Student: The target is a bacterial pyridoxamine 5'-phosphate oxidase N-terminal domain-containing protein, with this sequence: MISDQLVEFLHGPSFLHLGTRDADLRPAHTAAVGAVAHDDRRTVTVFVPAARAGRALEHLRQNGRVALGAGQMSHEAYQFKGTFLSSRPTDEADIARQEAFRLRFLDSLRQGYPEEIARPLSLGFAYRPGVAITFRVEEIFRQTPGPGAGEKLA

The starting nanobody, numbered sequentially along its chain, is: QVQLQESGGGLVQAGGSLRLTCALSERVSSTTVLGWFRQPPGKEREFVASLFESYEIIHYTDSVKGRFTISRDNAENTLYLQMNSLKTEDTAVYYCAAWDLRRRRGGRGINYWGQGTQVTVSS

Predicted complex (target, then binder):
């Protein structure tokens, strides 16, 4: 389901937003601070700081529909749609993963900004206690602007 | 193309408070970081605080943490820096700044700065 290229994209310096909706189809978009594509190439875990996870978790109790938007500074972007499976509090194992993600962001920021700007901005992605939300990917769409925008990839 | 204009600087006694205002000429994208920097006399410009609104991420440099608060009024398209318990070492020209992390030209991010507002803290 998820190609090698998309796994690498999700693990790269991606801006991540989790889309959910209530029973009346009112949407919410929740900023996430990392994602992991699992070895089965079908499931993704998304990390959301606890301070902003509440609405998403409430929606997911009402229905299991999830959309993960992922974009990078290059303007490349994708959407992963699917069904909620589970959630758990983040734990000690997630600290190292989050730091690795932050460092990849820092490296990306350094390409466009001097260190005194890049380094503080990257600290916004430092580890914070939160929720790990796991979902099954059922559809993948290209969202990169231009030719092929909206194309179903899987 | 966004223009930034700071105001609210001035002379204040140590222990006092000021609120800096930054007016933005237009709304900014969801991937835009807003922030405050300062340049103390004879020193290079240094980071003070940032707000990454779409991620609700706020970061402060250690020397101002607990004393300064960055905030935004989206309806008025305005960024604030509330500065409490001011110290003489807070004396600087304060700059508002904006960075759209996904808006690129030649592979580089585009960023905007205001003209600055002077804050002077007397003992």
């Amino acid at each position: 389901m998820i190609s090698d290229q998309l796994v690498e994209f999700l693990h790269g310096p991606s801006f991540l937003h989790l889309g959910t909706r209530d029973a009346d189809l009112r949407p919410a978009h929740t900023a996430a601070v990392g994602a992991v594509a699992h070895d089965d190439r079908r499931t993704v875990t998304v990390f959301v700081p606890a301070a902003r996870a509440g609405r998403a978790l409430e929606h997911l109790r009402q229905n299991g529909r999830v959309a993960l938007g992922a974009g990078q500074m290059s303007h490349e972007a994708y959407q992963f749609k699917g069904t909620f499976l589970s959630s758990r509090p983040t734990d000690e194992a997630d600290i190292a993963r989050q730091e690795a993600f932050r460092l990849r962001f820092l490296d990306s920021l350094r390409q466009g900004y001097p260190e005194e700007i890049a380094r503080p901005l990257s600290l916004g992605f430092a580890y914070r206690p939160g929720v790990a939300i796991t979902f099954r990917v059922e559809e993948i769409f290209r969202q990169t602007p231009g030719p092929g925008a909206g194309e179903k990839l899987a | 193309q966004v223009q930034l204009q700071e105001s609210g600087g001035g002379l204040v006694q140590a222990g006092g408070s000021l609120r800096l205002t930054c007016a933005l000429s237009e709304r900014v994208s969801s991937t835009t970081v807003l922030g405050w920097f300062r340049q103390p006399p004879g020193k290079e410009r240094e980071f003070v605080a940032s707000l990454f609104e779409s991620y609700e991420i706020i970061h402060y440099t250690d020397s101002v943490k607990g004393r300064f608060t960055i905030s935004r009024d989206n309806a008025e398209n305005t960024l604030y820096l509330q500065m409490n318990s001011l110290k003489t070492e807070d004396t600087a020209v304060y700059y508002c700044a904006a960075w759209d992390l996904r808006r690129r030209r030649g592979g580089r991010g585009i960023n905007y700065w205001g003209q600055g507002t002077q804050v002077t803290v007397s003992s």

Tutor: All structures and binding changes here are computed predictions, not laboratory measurements.

Student: What happens when the nanobody's CDR2 takes Ser50Ala, Tyr55Asn and Ile57Val together?

Tutor: Ser50 grazes target Leu121, and Ile57 rests against target Gly124. Tyr55 lies against the target's Phe15, His17, Ala31 and Phe125 and hydrogen-bonds to its Leu16 backbone. The mutant scores below the starting design, with no reliable placement on the target. Losing the tyrosine ring is a plausible cause, though the mutations cannot be separated.

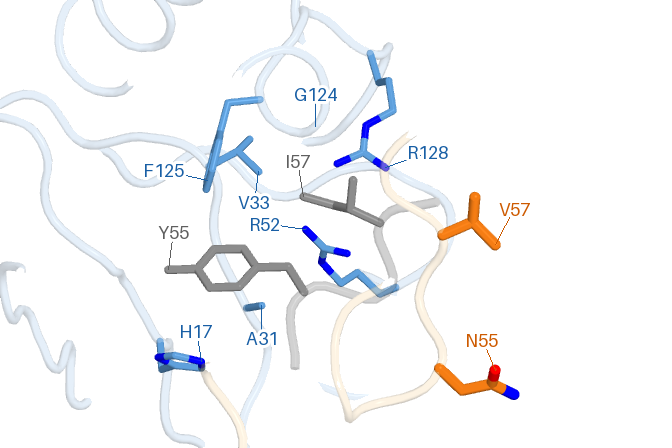
Tyr55Asn and Ile57Val overlaid on the earlier pose near target His17, Ala31, Gly124 and Phe125, with old side chains gray, new ones orange and target residues blue. Only one of the repeated predictions is pictured each time, with dashes for its possible hydrogen bonds; the text counts only contacts that most of the models share.

Student: What about Leu101Ile in CDR3?

Tutor: Leu101 nestles among target Phe15, Leu109, Tyr113 and Leu121. This mutation is predicted to destabilize the complex, and the binding position becomes uncertain. Isoleucine is equally hydrophobic but branches nearer the backbone, so shape probably matters here.

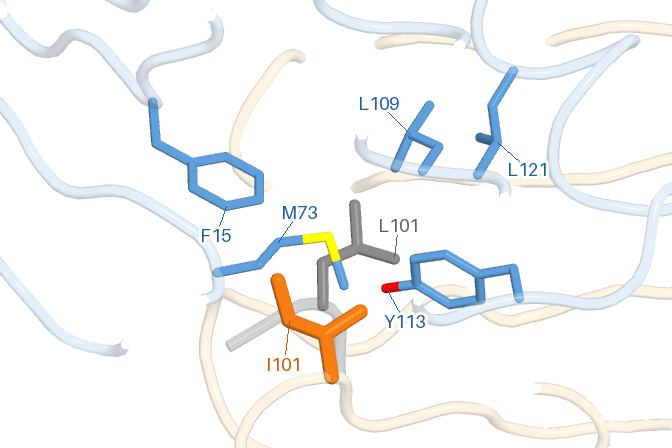
Leu101Ile among target Phe15, Leu109, Tyr113 and Leu121.

Student: And Phe52Leu in CDR2, with Arg108Ala and Gly109Ala in CDR3?

Tutor: Phe52 meets target Phe15. Arg108 and Gly109 both brush target Gly112, and Gly109 also brushes target Tyr113. The combination scores below the starting design and yields no dependable pose. Losing an aromatic pairing or glycine's backbone freedom could be responsible.

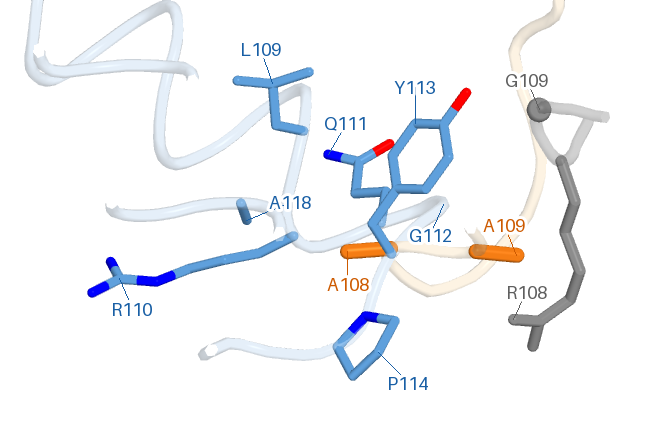
Arg108Ala and Gly109Ala overlaid on the earlier pose near target Gly112 and Tyr113.

Student: How does Glu56Asp in CDR2 fare with Arg102Met and Arg108Lys in CDR3?

Tutor: Glu56 lightly touches target Arg52, as Arg108 does target Gly112. Arg102 lies against target Phe15 and His75, hydrogen-bonding to the backbone of target Gln72 and His75. This mutant scores about level with the starting design, which stays the running best. Asp56 forms a salt bridge with target Arg52, and Lys108 still skims target Gly112. Met102 contacts target Phe15 and Gln72, with a backbone hydrogen bond to target His75. Gains and losses may cancel.

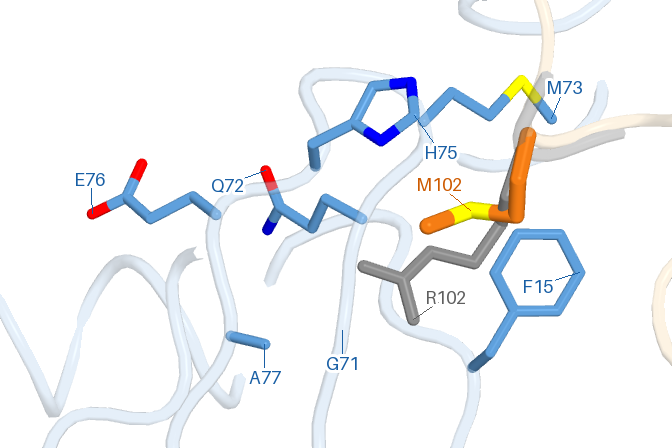
Arg102Met beside target Phe15, Gln72 and His75.

Student: Suppose Arg102Met is paired with Arg108Gly.

Tutor: The same arginines are replaced, one by target Phe15, Gln72 and His75, the other by target Gly112. The pair scores above the starting design and becomes the running best. Met102 sits against target Phe15 and Gly71, with a backbone hydrogen bond to target His75. Gly108 has no lasting contact, and Tyr55 leaves target His17. Methionine may suit this partly nonpolar patch, and glycine may ease the loop's turn, but neither is tested alone.

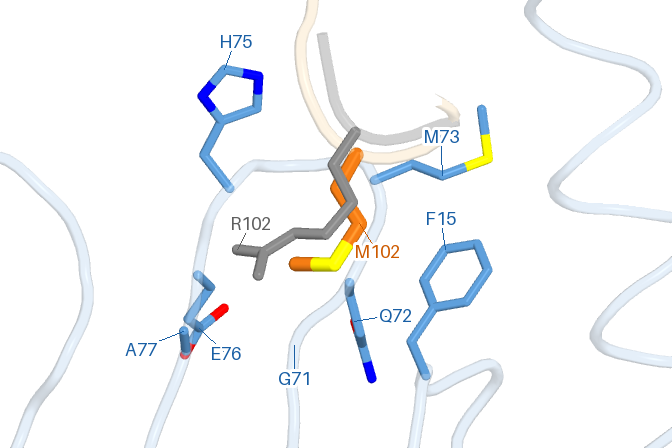
Arg102Met beside target Phe15, Gly71 and His75.

Student: What does Leu101Gly do?

Tutor: It removes the side chain that meets target Phe15, Leu109, Tyr113 and Leu121. The result scores below the running best, without a trustworthy pose. Glycine presumably leaves this hydrophobic hollow empty.

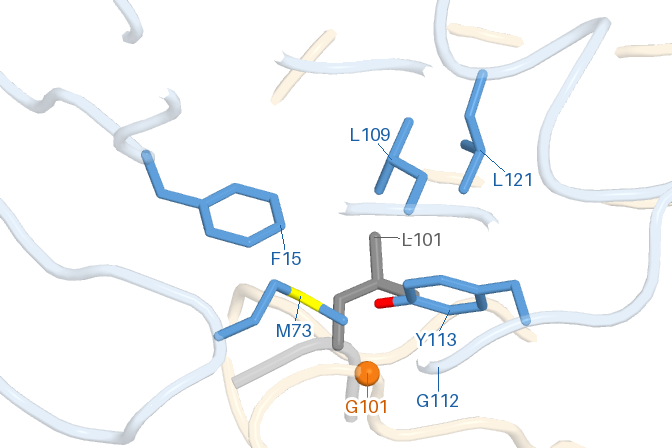
Leu101Gly with target Phe15, Leu109, Tyr113 and Leu121.

Student: And Trp99Phe, also in CDR3?

Tutor: Trp99 leans on target Tyr113 and Ile117. The swap is predicted to stabilize the complex and is carried forward. Phe99 keeps both partners and adds target Leu121, while Ile110 gains a backbone hydrogen bond to target Tyr113. Leu101 loses target Leu121, and His59 loses target Pro120. The smaller ring may fit more comfortably against these helical residues.

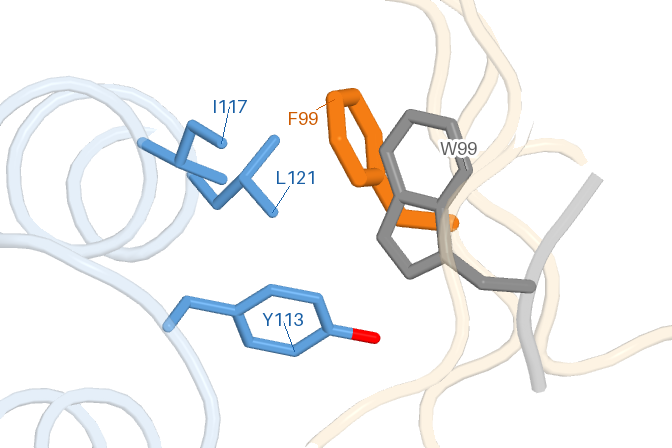
Trp99Phe against target Tyr113, Ile117 and Leu121.

Student: How about Leu101Phe?

Tutor: Leu101 now touches target Phe15, Leu109 and Tyr113. This mutant scores far below the running best. Phe101 keeps those neighbors and reaches target Leu121, and Asn111 settles against target Tyr113, so the contacts don't explain the drop. Together with isoleucine and glycine, it suggests a site that prefers leucine's particular size and shape.

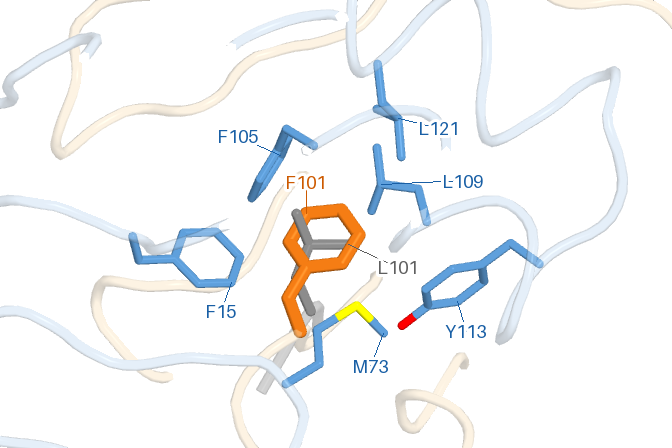
Leu101Phe among target Phe15, Leu109, Tyr113 and Leu121.

Student: What comes of Asp100Gly next door?

Tutor: Asp100 only grazes target Tyr113. The mutation is predicted to destabilize the complex greatly. Gly100 brushes target Gly112 and Tyr113, but Leu101 loses target Leu109, Met102 loses a contact with target Gln72, and Gly109 loses a backbone hydrogen bond with target Gly112. The aspartate probably helps hold CDR3 in shape.

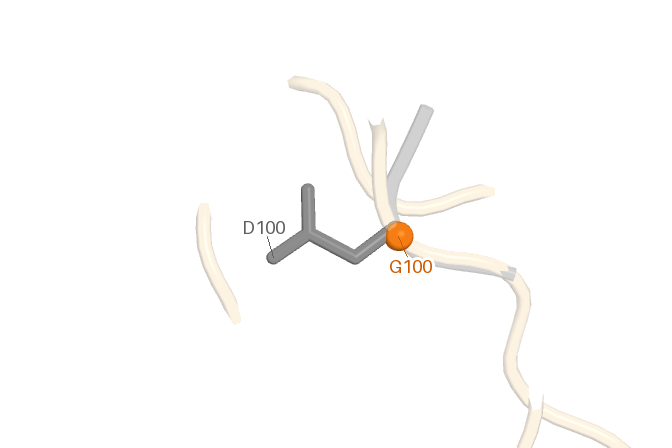
Asp100Gly, with the old binder overlaid on the new pose and no target residue near enough to draw.

Student: And Asn111Glu, farther along CDR3?

Tutor: Asn111 makes only glancing contact with target Tyr113. The mutant scores above the running best and takes its place. Glu111 lies properly against that tyrosine, perhaps thanks to its longer side chain. Met102 gains target Met73, although Tyr55 gives up target Phe125 and its hydrogen bond to target Leu16.

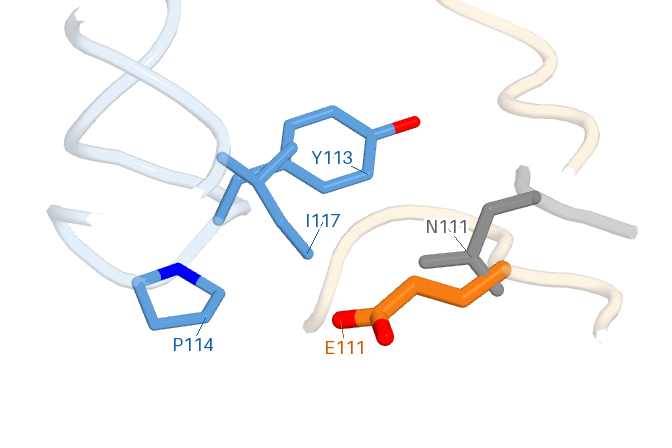
Asn111Glu near target Tyr113, Pro114 and Ile117.

Student: What about Ile110Val in the same loop?

Tutor: Ile110 hydrogen-bonds through its backbone to target Tyr113. The mutant scores about the same as the running best and is not kept. Val110 retains the bond, which needs no particular side chain. Tyr55 recovers target Leu16 and Phe125, Leu101 gains target Phe105 and His59 loses target Gly124, with no evident net effect.

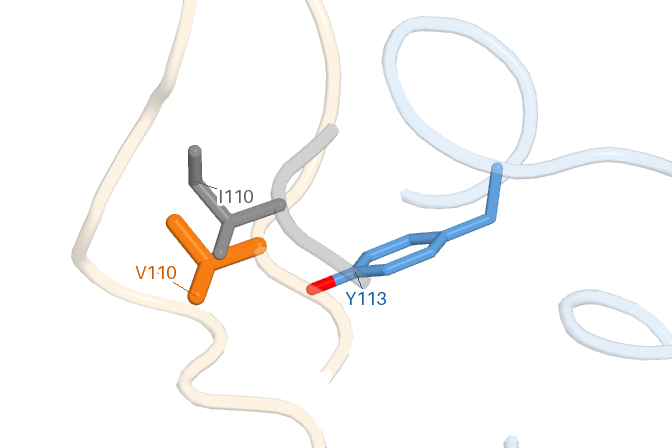
Ile110Val beside target Tyr113.

Student: How does Glu111Phe compare?

Tutor: Glu111 rests on target Tyr113. Phenylalanine there is predicted to destabilize the complex. It touches both target Tyr113 and Pro114, so lost contact is not the explanation. This spot may prefer a flexible, charged side chain to a bulky ring.

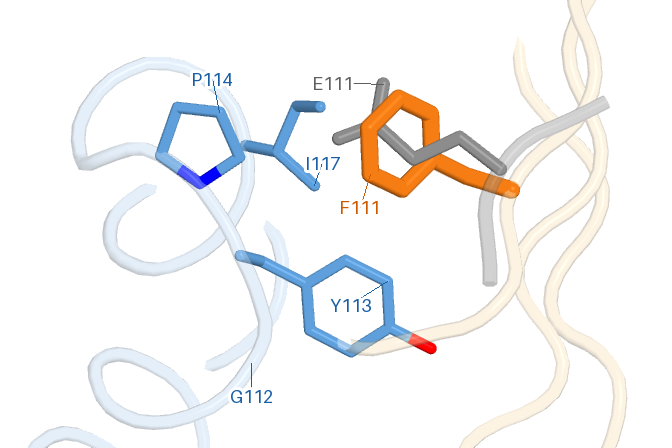
Glu111Phe near target Tyr113 and Pro114.

Student: And Ile58Leu in CDR2?

Tutor: Ile58 makes a backbone hydrogen bond to target Arg128. The mutant ties roughly with the running best, which stays. Leu58 keeps the bond, so the side chain's branching seems unimportant here.

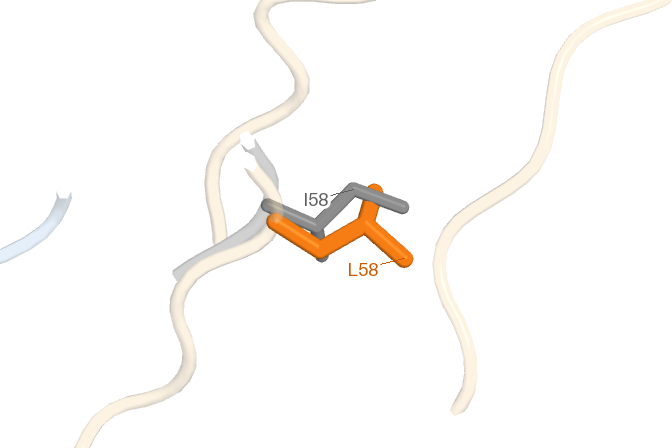
Ile58Leu, with no target residue near enough to draw.

Student: What if Thr31Val in CDR1 and Ser54Pro in CDR2 accompany Ile110Val?

Tutor: Neither Thr31 nor Ser54 touches the target consistently, while Ile110 has its backbone bond to target Tyr113. Together they are predicted to stabilize the complex, and all are carried forward. Val31 reaches target Phe15, Pro54 stays clear, and Val110 keeps the bond. Phe52 gains target Phe105, while Phe37 loses target Ile117 and Met102 loses target Gln72 and its bond to target His75. Since Ile110Val alone is neutral, the benefit may come from valine's new hydrophobic contact, proline stiffening CDR2, or the combination.

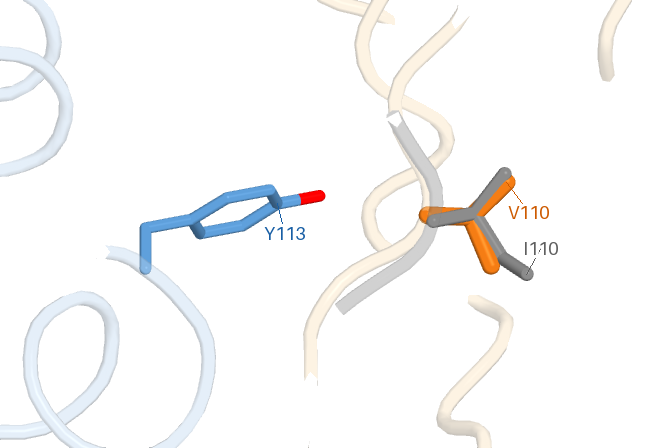
Ile110Val beside target Tyr113.

Student: What about Tyr55Glu, Leu101Trp and Glu111Trp together?

Tutor: Tyr55 covers target Phe15, Leu16 and His17. Leu101 meets target Phe15, Met73 and Tyr113, and Glu111 shares that tyrosine. The mutant scores far below the running best and cannot be placed reliably. A charge on a largely nonpolar surface, or either bulky tryptophan, could be to blame.

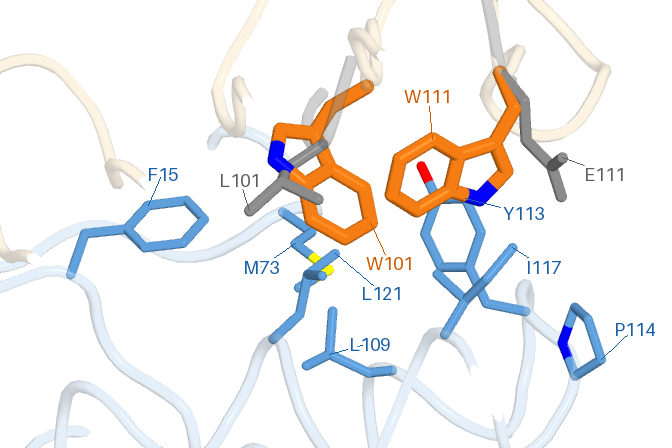
Leu101Trp and Glu111Trp overlaid on the earlier pose near target Phe15, Met73, Tyr113 and Pro114.

Student: And Arg104Gln in CDR3?

Tutor: Arg104 starts out against target Met73 but by now has no persistent contact. Its replacement scores below the running best. Gln104 just skims target Gly112, which does not account for the decline.

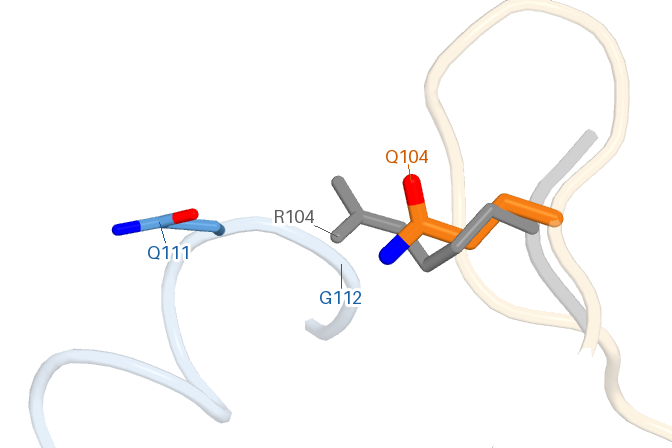
Arg104Gln near target Gln111 and Gly112.

Student: What does His59Lys do in CDR2?

Tutor: His59 sits against target Leu123. This mutation is predicted to destabilize the complex. Lys59 keeps that contact, but others shift: Phe52 trades target Phe105 for Gly124, Tyr55 loses target Leu16, and Ile57 loses target Ala31. New backbone hydrogen bonds, from Tyr55 to target Arg52 and Met102 to target His75, apparently don't compensate. The compact histidine may seat CDR2 better.

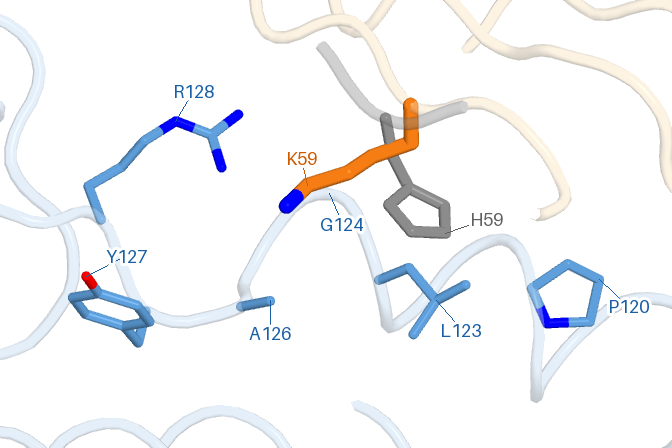
His59Lys near target Pro120, Leu123 and Gly124.

Student: Which design comes out best overall?

Tutor: The one carrying Thr31Val, Ser54Pro, Trp99Phe, Arg102Met, Arg108Gly, Ile110Val and Asn111Glu. It scores far above the starting design, with a confidently predicted interface. Its sequence is: QVQLQESGGGLVQAGGSLRLTCALSERVSSVTVLGWFRQPPGKEREFVASLFEPYEIIHYTDSVKGRFTISRDNAENTLYLQMNSLKTEDTAVYYCAAFDLMRRRGGGGVEYWGQGTQVTVSS

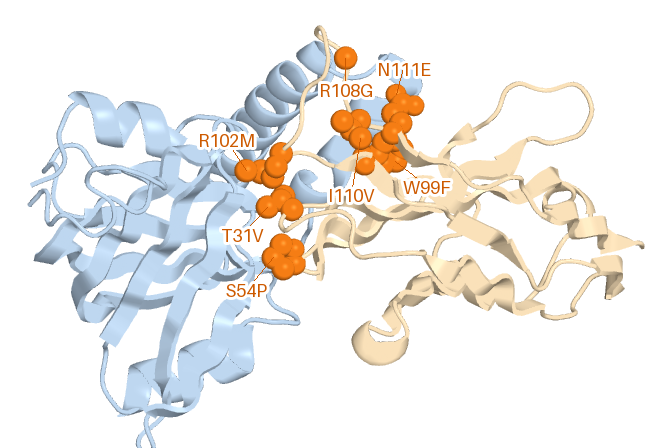
The final complex, with the target pale blue, the binder pale orange and side chains that differ from the start as orange spheres.

Student: So what does this target want from a binder?

Tutor: The predictions favor well-fitted hydrophobic side chains around the target's strand residue Phe15 and the surface formed by its Tyr113, Ile117 and Leu121. On the binder, Val31, Phe52, Tyr55 and Leu101 surround target Phe15, while Phe99 spans that other surface. Leucine is preferred at 101 and phenylalanine over tryptophan at 99. Val33, framework Phe47, Ile57 and His59 cover the target's helical stretch from Pro120 to Phe125, and Met102 meets target Met73 and His75.

Polar groups complete the modelled interface. Glu56 pairs with target Arg52, Glu111 lies against target Tyr113, and the backbones of Asp100, Gly109 and Val110 hydrogen-bond to target Gly112 or Tyr113. Conservative swaps at binder positions 58 and 110 are tolerated.

The predictions argue against shrinking, enlarging or rebranching Leu101, and against glycine at 100, phenylalanine at 111, glutamine at 104 and lysine at 59. Replacing Phe52 or Tyr55 also looks risky, though those mutations appear only in combinations. Fit and loop shape seem to matter more than simply touching more of the target.